The surface covered by this antibody Fv lay on a bacterial protein containing the N-terminal domain of a PadR transcription regulator. It ran from a patch of loops and strands rich in charged side chains, across neighbouring helices, to a largely nonpolar C-terminal tail.

Target sequence: MDTLLSTRTAILTVLVQDRSFGLEIIEKVRARTEGKIVLDEGSVYPALKALEREGLVRSFEGEPLAERGGRPRRYYELTGEGRRAALEQKPAVSGGLLRPVGAF

Starting design: VH: QVQLVQSGAEVKKPGASVKVSCKGSGYPFHSSFLHWVRQAPGQRLEWIGEIDFGTGETKYNQKFKGRVTLTVDISASTAYMELSSLRSEDTAVYYCARRSSTSPNTIWGQGTLVTVSS VL: DVVMTQSPLSLPVTPGEPASISCRSSQSLDDEFGFIYINWYLQKPGQSPQLLIYGLSYRASGVPDRFSGSGSGTDFTLKISRVEAEDVGVYYCMQRFFDSITFGQGTKVEIK

All structures and outcomes described here were computed, and none came from a binding measurement. Numbering is sequential along each chain. Antibody residues are marked heavy or light, and all others belong to the target.

In the starting model, heavy CDR-H1 and CDR-H2 faced the region around target R19, E63 and Y75. Light CDR-L1 rested against the helices carrying V16 and L87, and the target's terminal F104 was tucked between the two variable domains.

In round 1, heavy G56->R and heavy E57->R left the predicted hold on the target far tighter than that of the starting design. Both lay in CDR-H2. The glycine had only grazed target E63, whereas its replacement lay against that residue and formed a salt bridge. Heavy position 57 exchanged a salt bridge with R19 for one with E77 and gained contact with F60. Long, positive side chains apparently suited these acidic neighbours, although the round could not divide the credit. The double mutant became the incumbent, the design to beat.

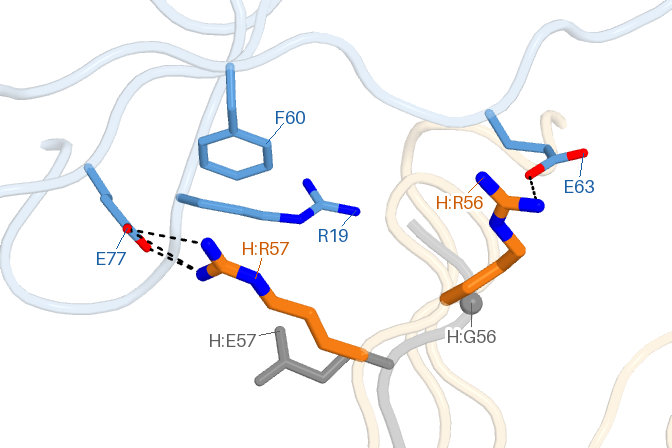
Heavy G56->R and heavy E57->R are shown with old side chains in gray, new ones in orange, and target R19, F60, E63 and E77 in blue. Throughout, dashed lines are the polar contacts of just the one model drawn; the discussion ignores those that don't recur across predictions.

Round 2 tested heavy D52->L, and predicted affinity declined steeply from the incumbent's. This CDR-H2 aspartate had formed a salt bridge with target R19. Leucine still touched the arginine but could not balance its charge, and heavy R57 now sat close to R19. The loss of an attraction was probably compounded by repulsion.

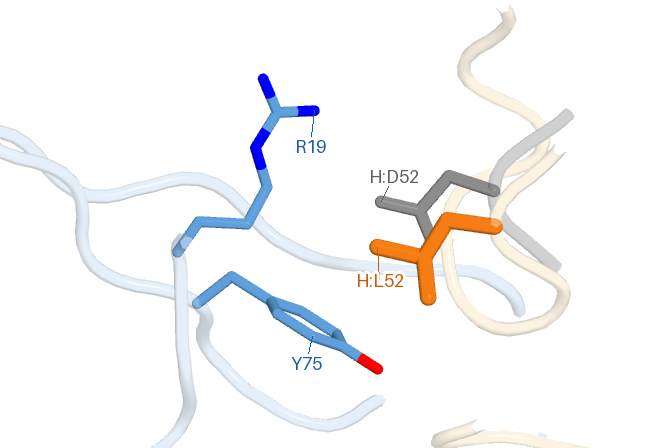
Heavy D52->L is shown beside target R19 and Y75.

In round 3, heavy P104->A probably left the antibody binding about as tightly, by the model's estimate. The CDR-H3 proline had only brushed target G102 and A103, and alanine made no lasting contact, so there seemed little to lose. The incumbent was kept.

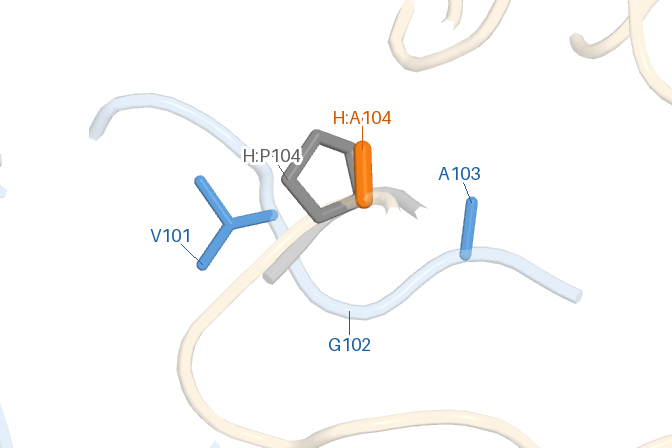
Heavy P104->A is shown near target V101, G102 and A103.

Round 4 modified CDR-H3 through heavy R99->G, and predicted affinity fell. The arginine had formed a salt bridge with target D18 while lying against G102 and A103 of the tail. Glycine kept only faint contact with the tail, suggesting that the long side chain had been useful in reaching both parts of the site.

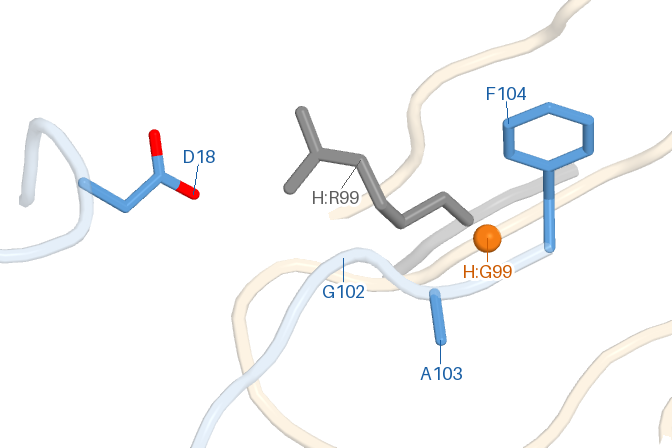
Heavy R99->G is shown with target D18, G102, A103 and F104.

Round 5 gave reason to expect that heavy H30->T made binding neither stronger nor weaker. In CDR-H1, threonine gave up the histidine's hydrogen bond to target E67 and its contact with R73. It preserved the backbone hydrogen bonds to R19 and Y75 and the packing against F21 and L65. The lost contacts seemed dispensable, but the mutation was not adopted.

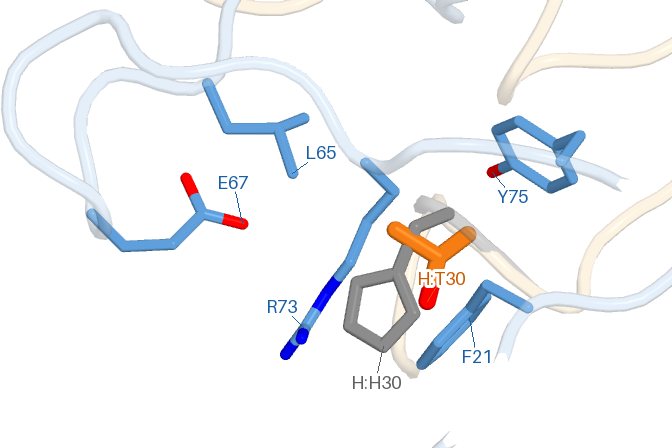
Heavy H30->T is shown among target F21, L65, E67, R73 and Y75.

In round 6, heavy S101->W left the modelled hold looser than the incumbent's. The CDR-H3 serine had touched target D18 and hydrogen-bonded to E24. Tryptophan spread over E24, E27 and K28 without that bond. On so charged a surface, a broad ring was apparently a poor trade for a small, well-placed hydroxyl.

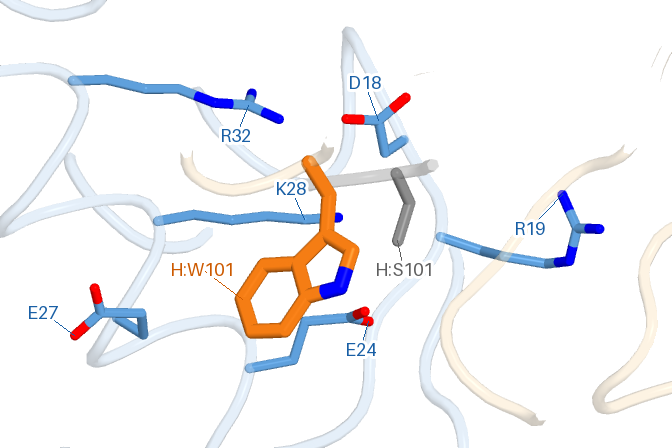
Heavy S101->W is shown with target D18, E24, E27 and K28.

For heavy G54->Y, in round 7, the prediction was a decline in affinity. The CDR-H2 glycine had made a backbone-to-backbone hydrogen bond with target E63. Tyrosine touched G62, E63, L65 and Y75, but the bond disappeared, as did the packing of heavy R56 against E63. Having no side chain may have let glycine bring the two backbones close.

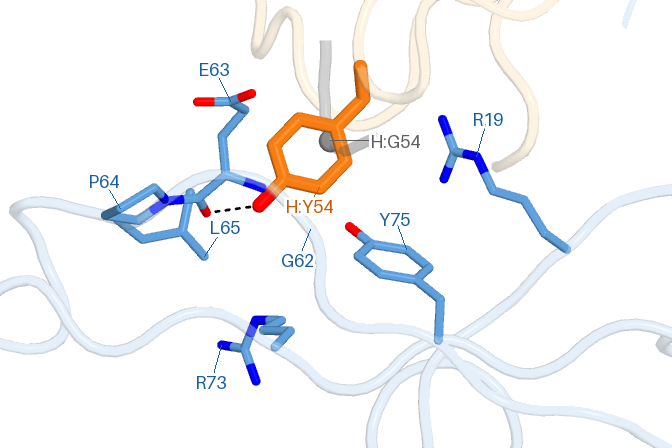
Heavy G54->Y is shown beside target G62, E63, L65 and Y75.

In round 8, heavy D52->E with heavy R99->T was predicted to leave the antibody binding far less tightly. Glutamate retained the salt bridge to target R19, yet heavy R57 came close to the like charge of R19, and heavy F33 lost contact with D18 and R19. Threonine touched F104 but lacked the arginine's bridge to D18. The longer acid may have disturbed its neighbours, though its effect could not be separated from the loss of the arginine.

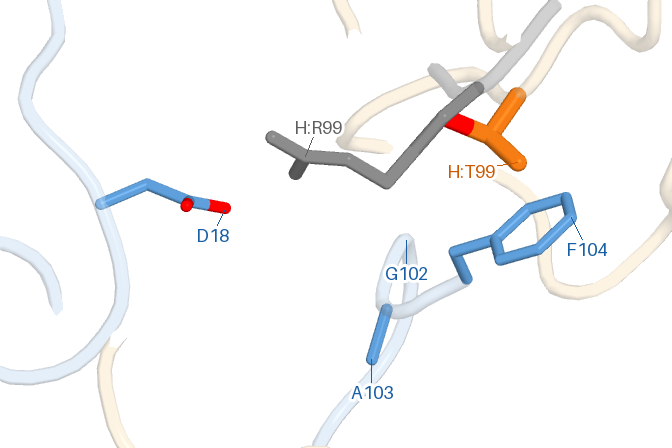
Heavy R99->T is shown with target D18, G102, A103 and F104.

Round 9 altered the incumbent through heavy S101->V and light Y54->Q, and computed affinity fell. Valine rested against target D18, E24 and K28 but had no hydroxyl to offer E24. In the light framework, glutamine kept the tyrosine's contact with A103 and added P100. The missing hydrogen bond echoed round 6, although either mutation could have been responsible.

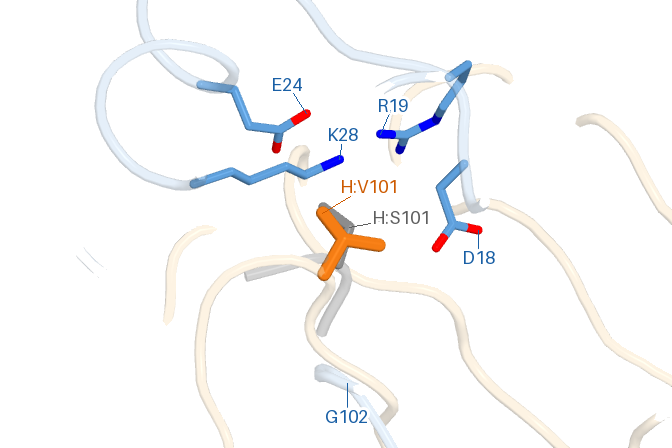
Heavy S101->V is shown with target D18, E24 and K28.

In round 10, heavy R57->Q was expected to make binding weaker. Glutamine lost the salt bridge to target E77 and scarcely reached F60. Because a fairly long, polar but neutral residue could not stand in, the arginine's charge and reach probably mattered at this CDR-H2 position.

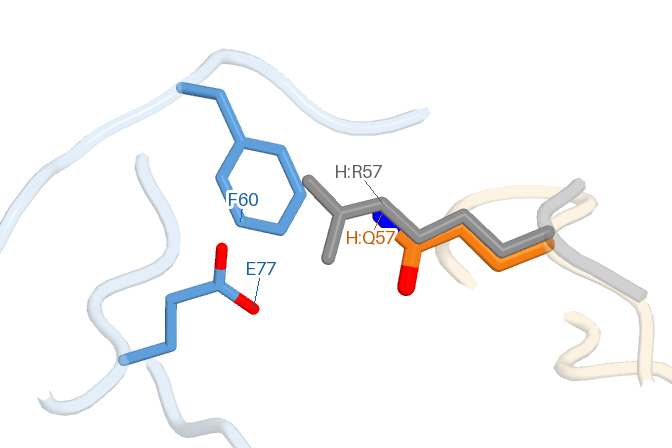
Heavy R57->Q is shown beside target F60 and E77.

In round 11, heavy D52->W left the predicted hold much looser than the incumbent's. Tryptophan lay against target R19, F60 and Y75, but the salt bridge was gone and heavy R57 again sat near R19. As with leucine, nonpolar contact seemed unable to replace a well-positioned negative charge next to these arginines.

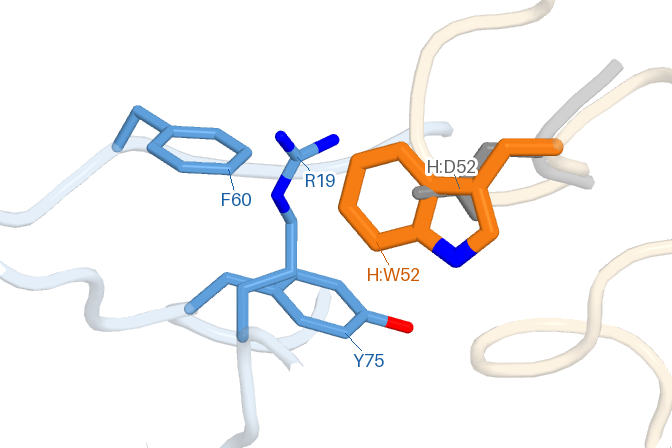
Heavy D52->W is shown with target R19, F60 and Y75.

Round 12 combined heavy P104->S with light F33->E, and predicted affinity declined sharply. Serine made no lasting contact with the target. The CDR-L1 phenylalanine had nestled among target V16, R83, A86 and L87, whereas glutamate reached only R83, forming a salt bridge as light E32 lost its own to that residue. Since alanine had been tolerated at heavy position 104, the likelier cause was the exchange of a ring for a charge on a mostly nonpolar patch, though neither mutation was tested alone.

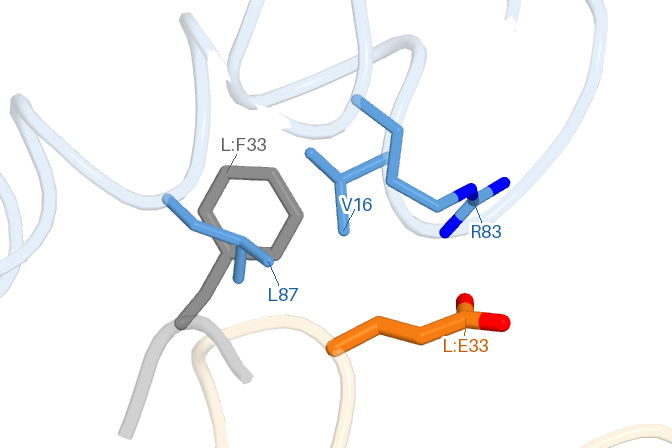
Light F33->E is shown with target V16, R83 and L87, with the earlier antibody laid onto the new pose.

In round 13, heavy H30->Y probably left the antibody binding about as tightly, according to the computation. Of the histidine's contacts, tyrosine kept only that with target L65, losing even the backbone hydrogen bonds that threonine had preserved. The contacts did not explain why this cost so little. The incumbent stayed in place.

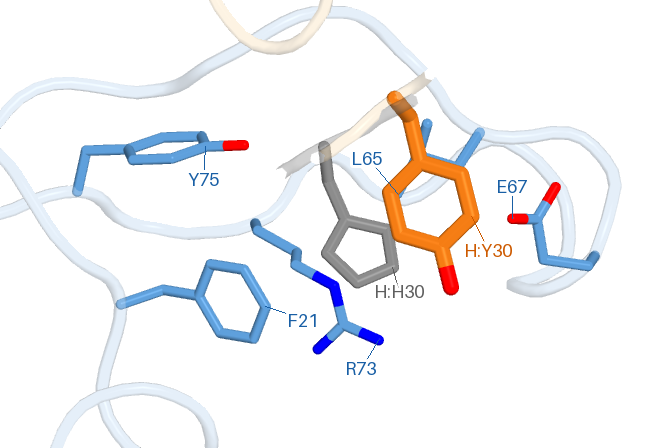
Heavy H30->Y is shown among target F21, L65, E67, R73 and Y75.

Round 14 modified CDR-L1 through light F35->W, and predicted affinity rose. Phenylalanine had touched target L98 and P100. Tryptophan kept P100, extended to T13, V16, G95 and R99, and hydrogen-bonded to the backbone of G95. Nearby, light E32 gave up its bonds to R83 and K90 for a backbone hydrogen bond with A92. The larger ring, with an NH group that phenylalanine lacks, seemed to fit better where the tail met the helices. This design became the incumbent.

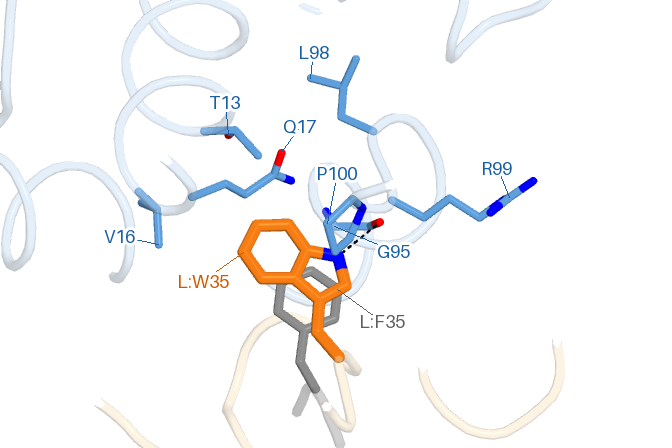
Light F35->W is shown with target T13, V16, G95, L98, R99 and P100.

In round 15, heavy T102->V was expected to make binding neither stronger nor weaker. The CDR-H3 threonine had lain against target E24 and K28, and the similarly shaped valine did the same while also touching E27. Unlike the neighbouring serine, this threonine had no hydrogen bond with the target to lose, which may explain the tolerance. The mutation was not carried forward.

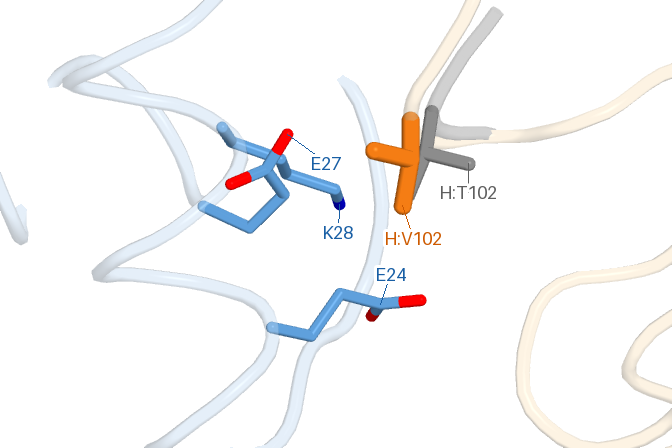
Heavy T102->V is shown beside target E24, E27 and K28.

In round 16, heavy F33->Y and heavy T55->V left the modelled hold much as it was. In CDR-H1, tyrosine hydrogen-bonded to target D18 and R19, which phenylalanine had simply touched. In CDR-H2, valine rested on F60 and Y75 as threonine had. Backbone hydrogen bonds from heavy F29 to E67 and from heavy H30 to Y75 were lost, perhaps offsetting the new ones. Neither mutation was kept.

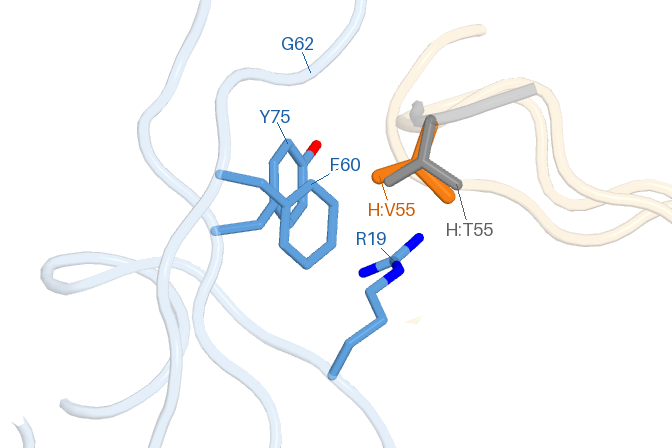
Heavy T55->V is shown with target R19, F60, G62 and Y75.

Round 17 paired heavy T55->V with heavy T102->V, and predicted affinity showed no real departure from the incumbent's. The first valine preserved contact with target F60 and Y75, while the second kept E24 and K28 and added E27. Neither threonine's hydroxyl appeared necessary, and the incumbent was retained.

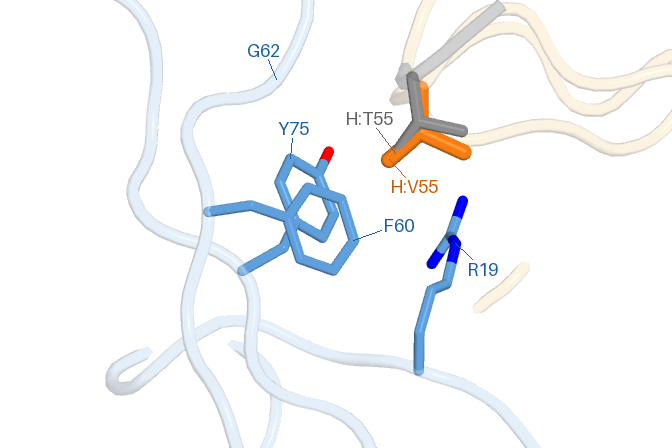
Heavy T55->V is shown near target R19, F60, G62 and Y75.

The best design overall was that of round 14, which carried heavy G56->R, heavy E57->R and light F35->W. It was predicted to bind far better than the starting design, and its interface was modelled with confidence.

Final design: VH: QVQLVQSGAEVKKPGASVKVSCKGSGYPFHSSFLHWVRQAPGQRLEWIGEIDFGTRRTKYNQKFKGRVTLTVDISASTAYMELSSLRSEDTAVYYCARRSSTSPNTIWGQGTLVTVSS VL: DVVMTQSPLSLPVTPGEPASISCRSSQSLDDEFGWIYINWYLQKPGQSPQLLIYGLSYRASGVPDRFSGSGSGTDFTLKISRVEAEDVGVYYCMQRFFDSITFGQGTKVEIK

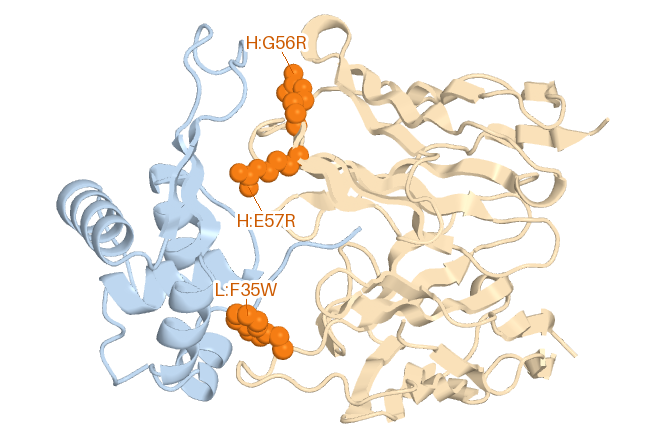
The final complex is shown with the target in pale blue, the antibody in pale orange, and heavy R56, heavy R57 and light W35 as orange spheres.

On the charged part of this target, the predictions favored well-placed opposite charges: aspartate at heavy 52 for target R19, arginine at heavy 57 for E77, and arginine at heavy 99 for D18. Arginine at heavy 56, beside E63, accompanied the largest gain but was never tested alone. They also favored small residues where hydrogen bonds formed at close range, with glycine at heavy 54 against the backbone of E63 and serine at heavy 101 against E24. On the less polar part they favored aromatic rings, tryptophan at light 35 and probably phenylalanine at light 33. Target F104 remained lodged between the variable domains, in a pocket that went largely untested.

Heavy positions 30, 33, 55, 102 and 104 each accepted a substitution without a clear predicted gain. The changes to avoid were those that removed a paired charge at heavy 52, 57 or 99, traded a hydrogen bond for bulk at heavy 54 or 101, or, most likely, put a charge on the patch around target V16 and L87. Added size helped in the predictions only where the larger side chain also matched the chemistry of its neighbours.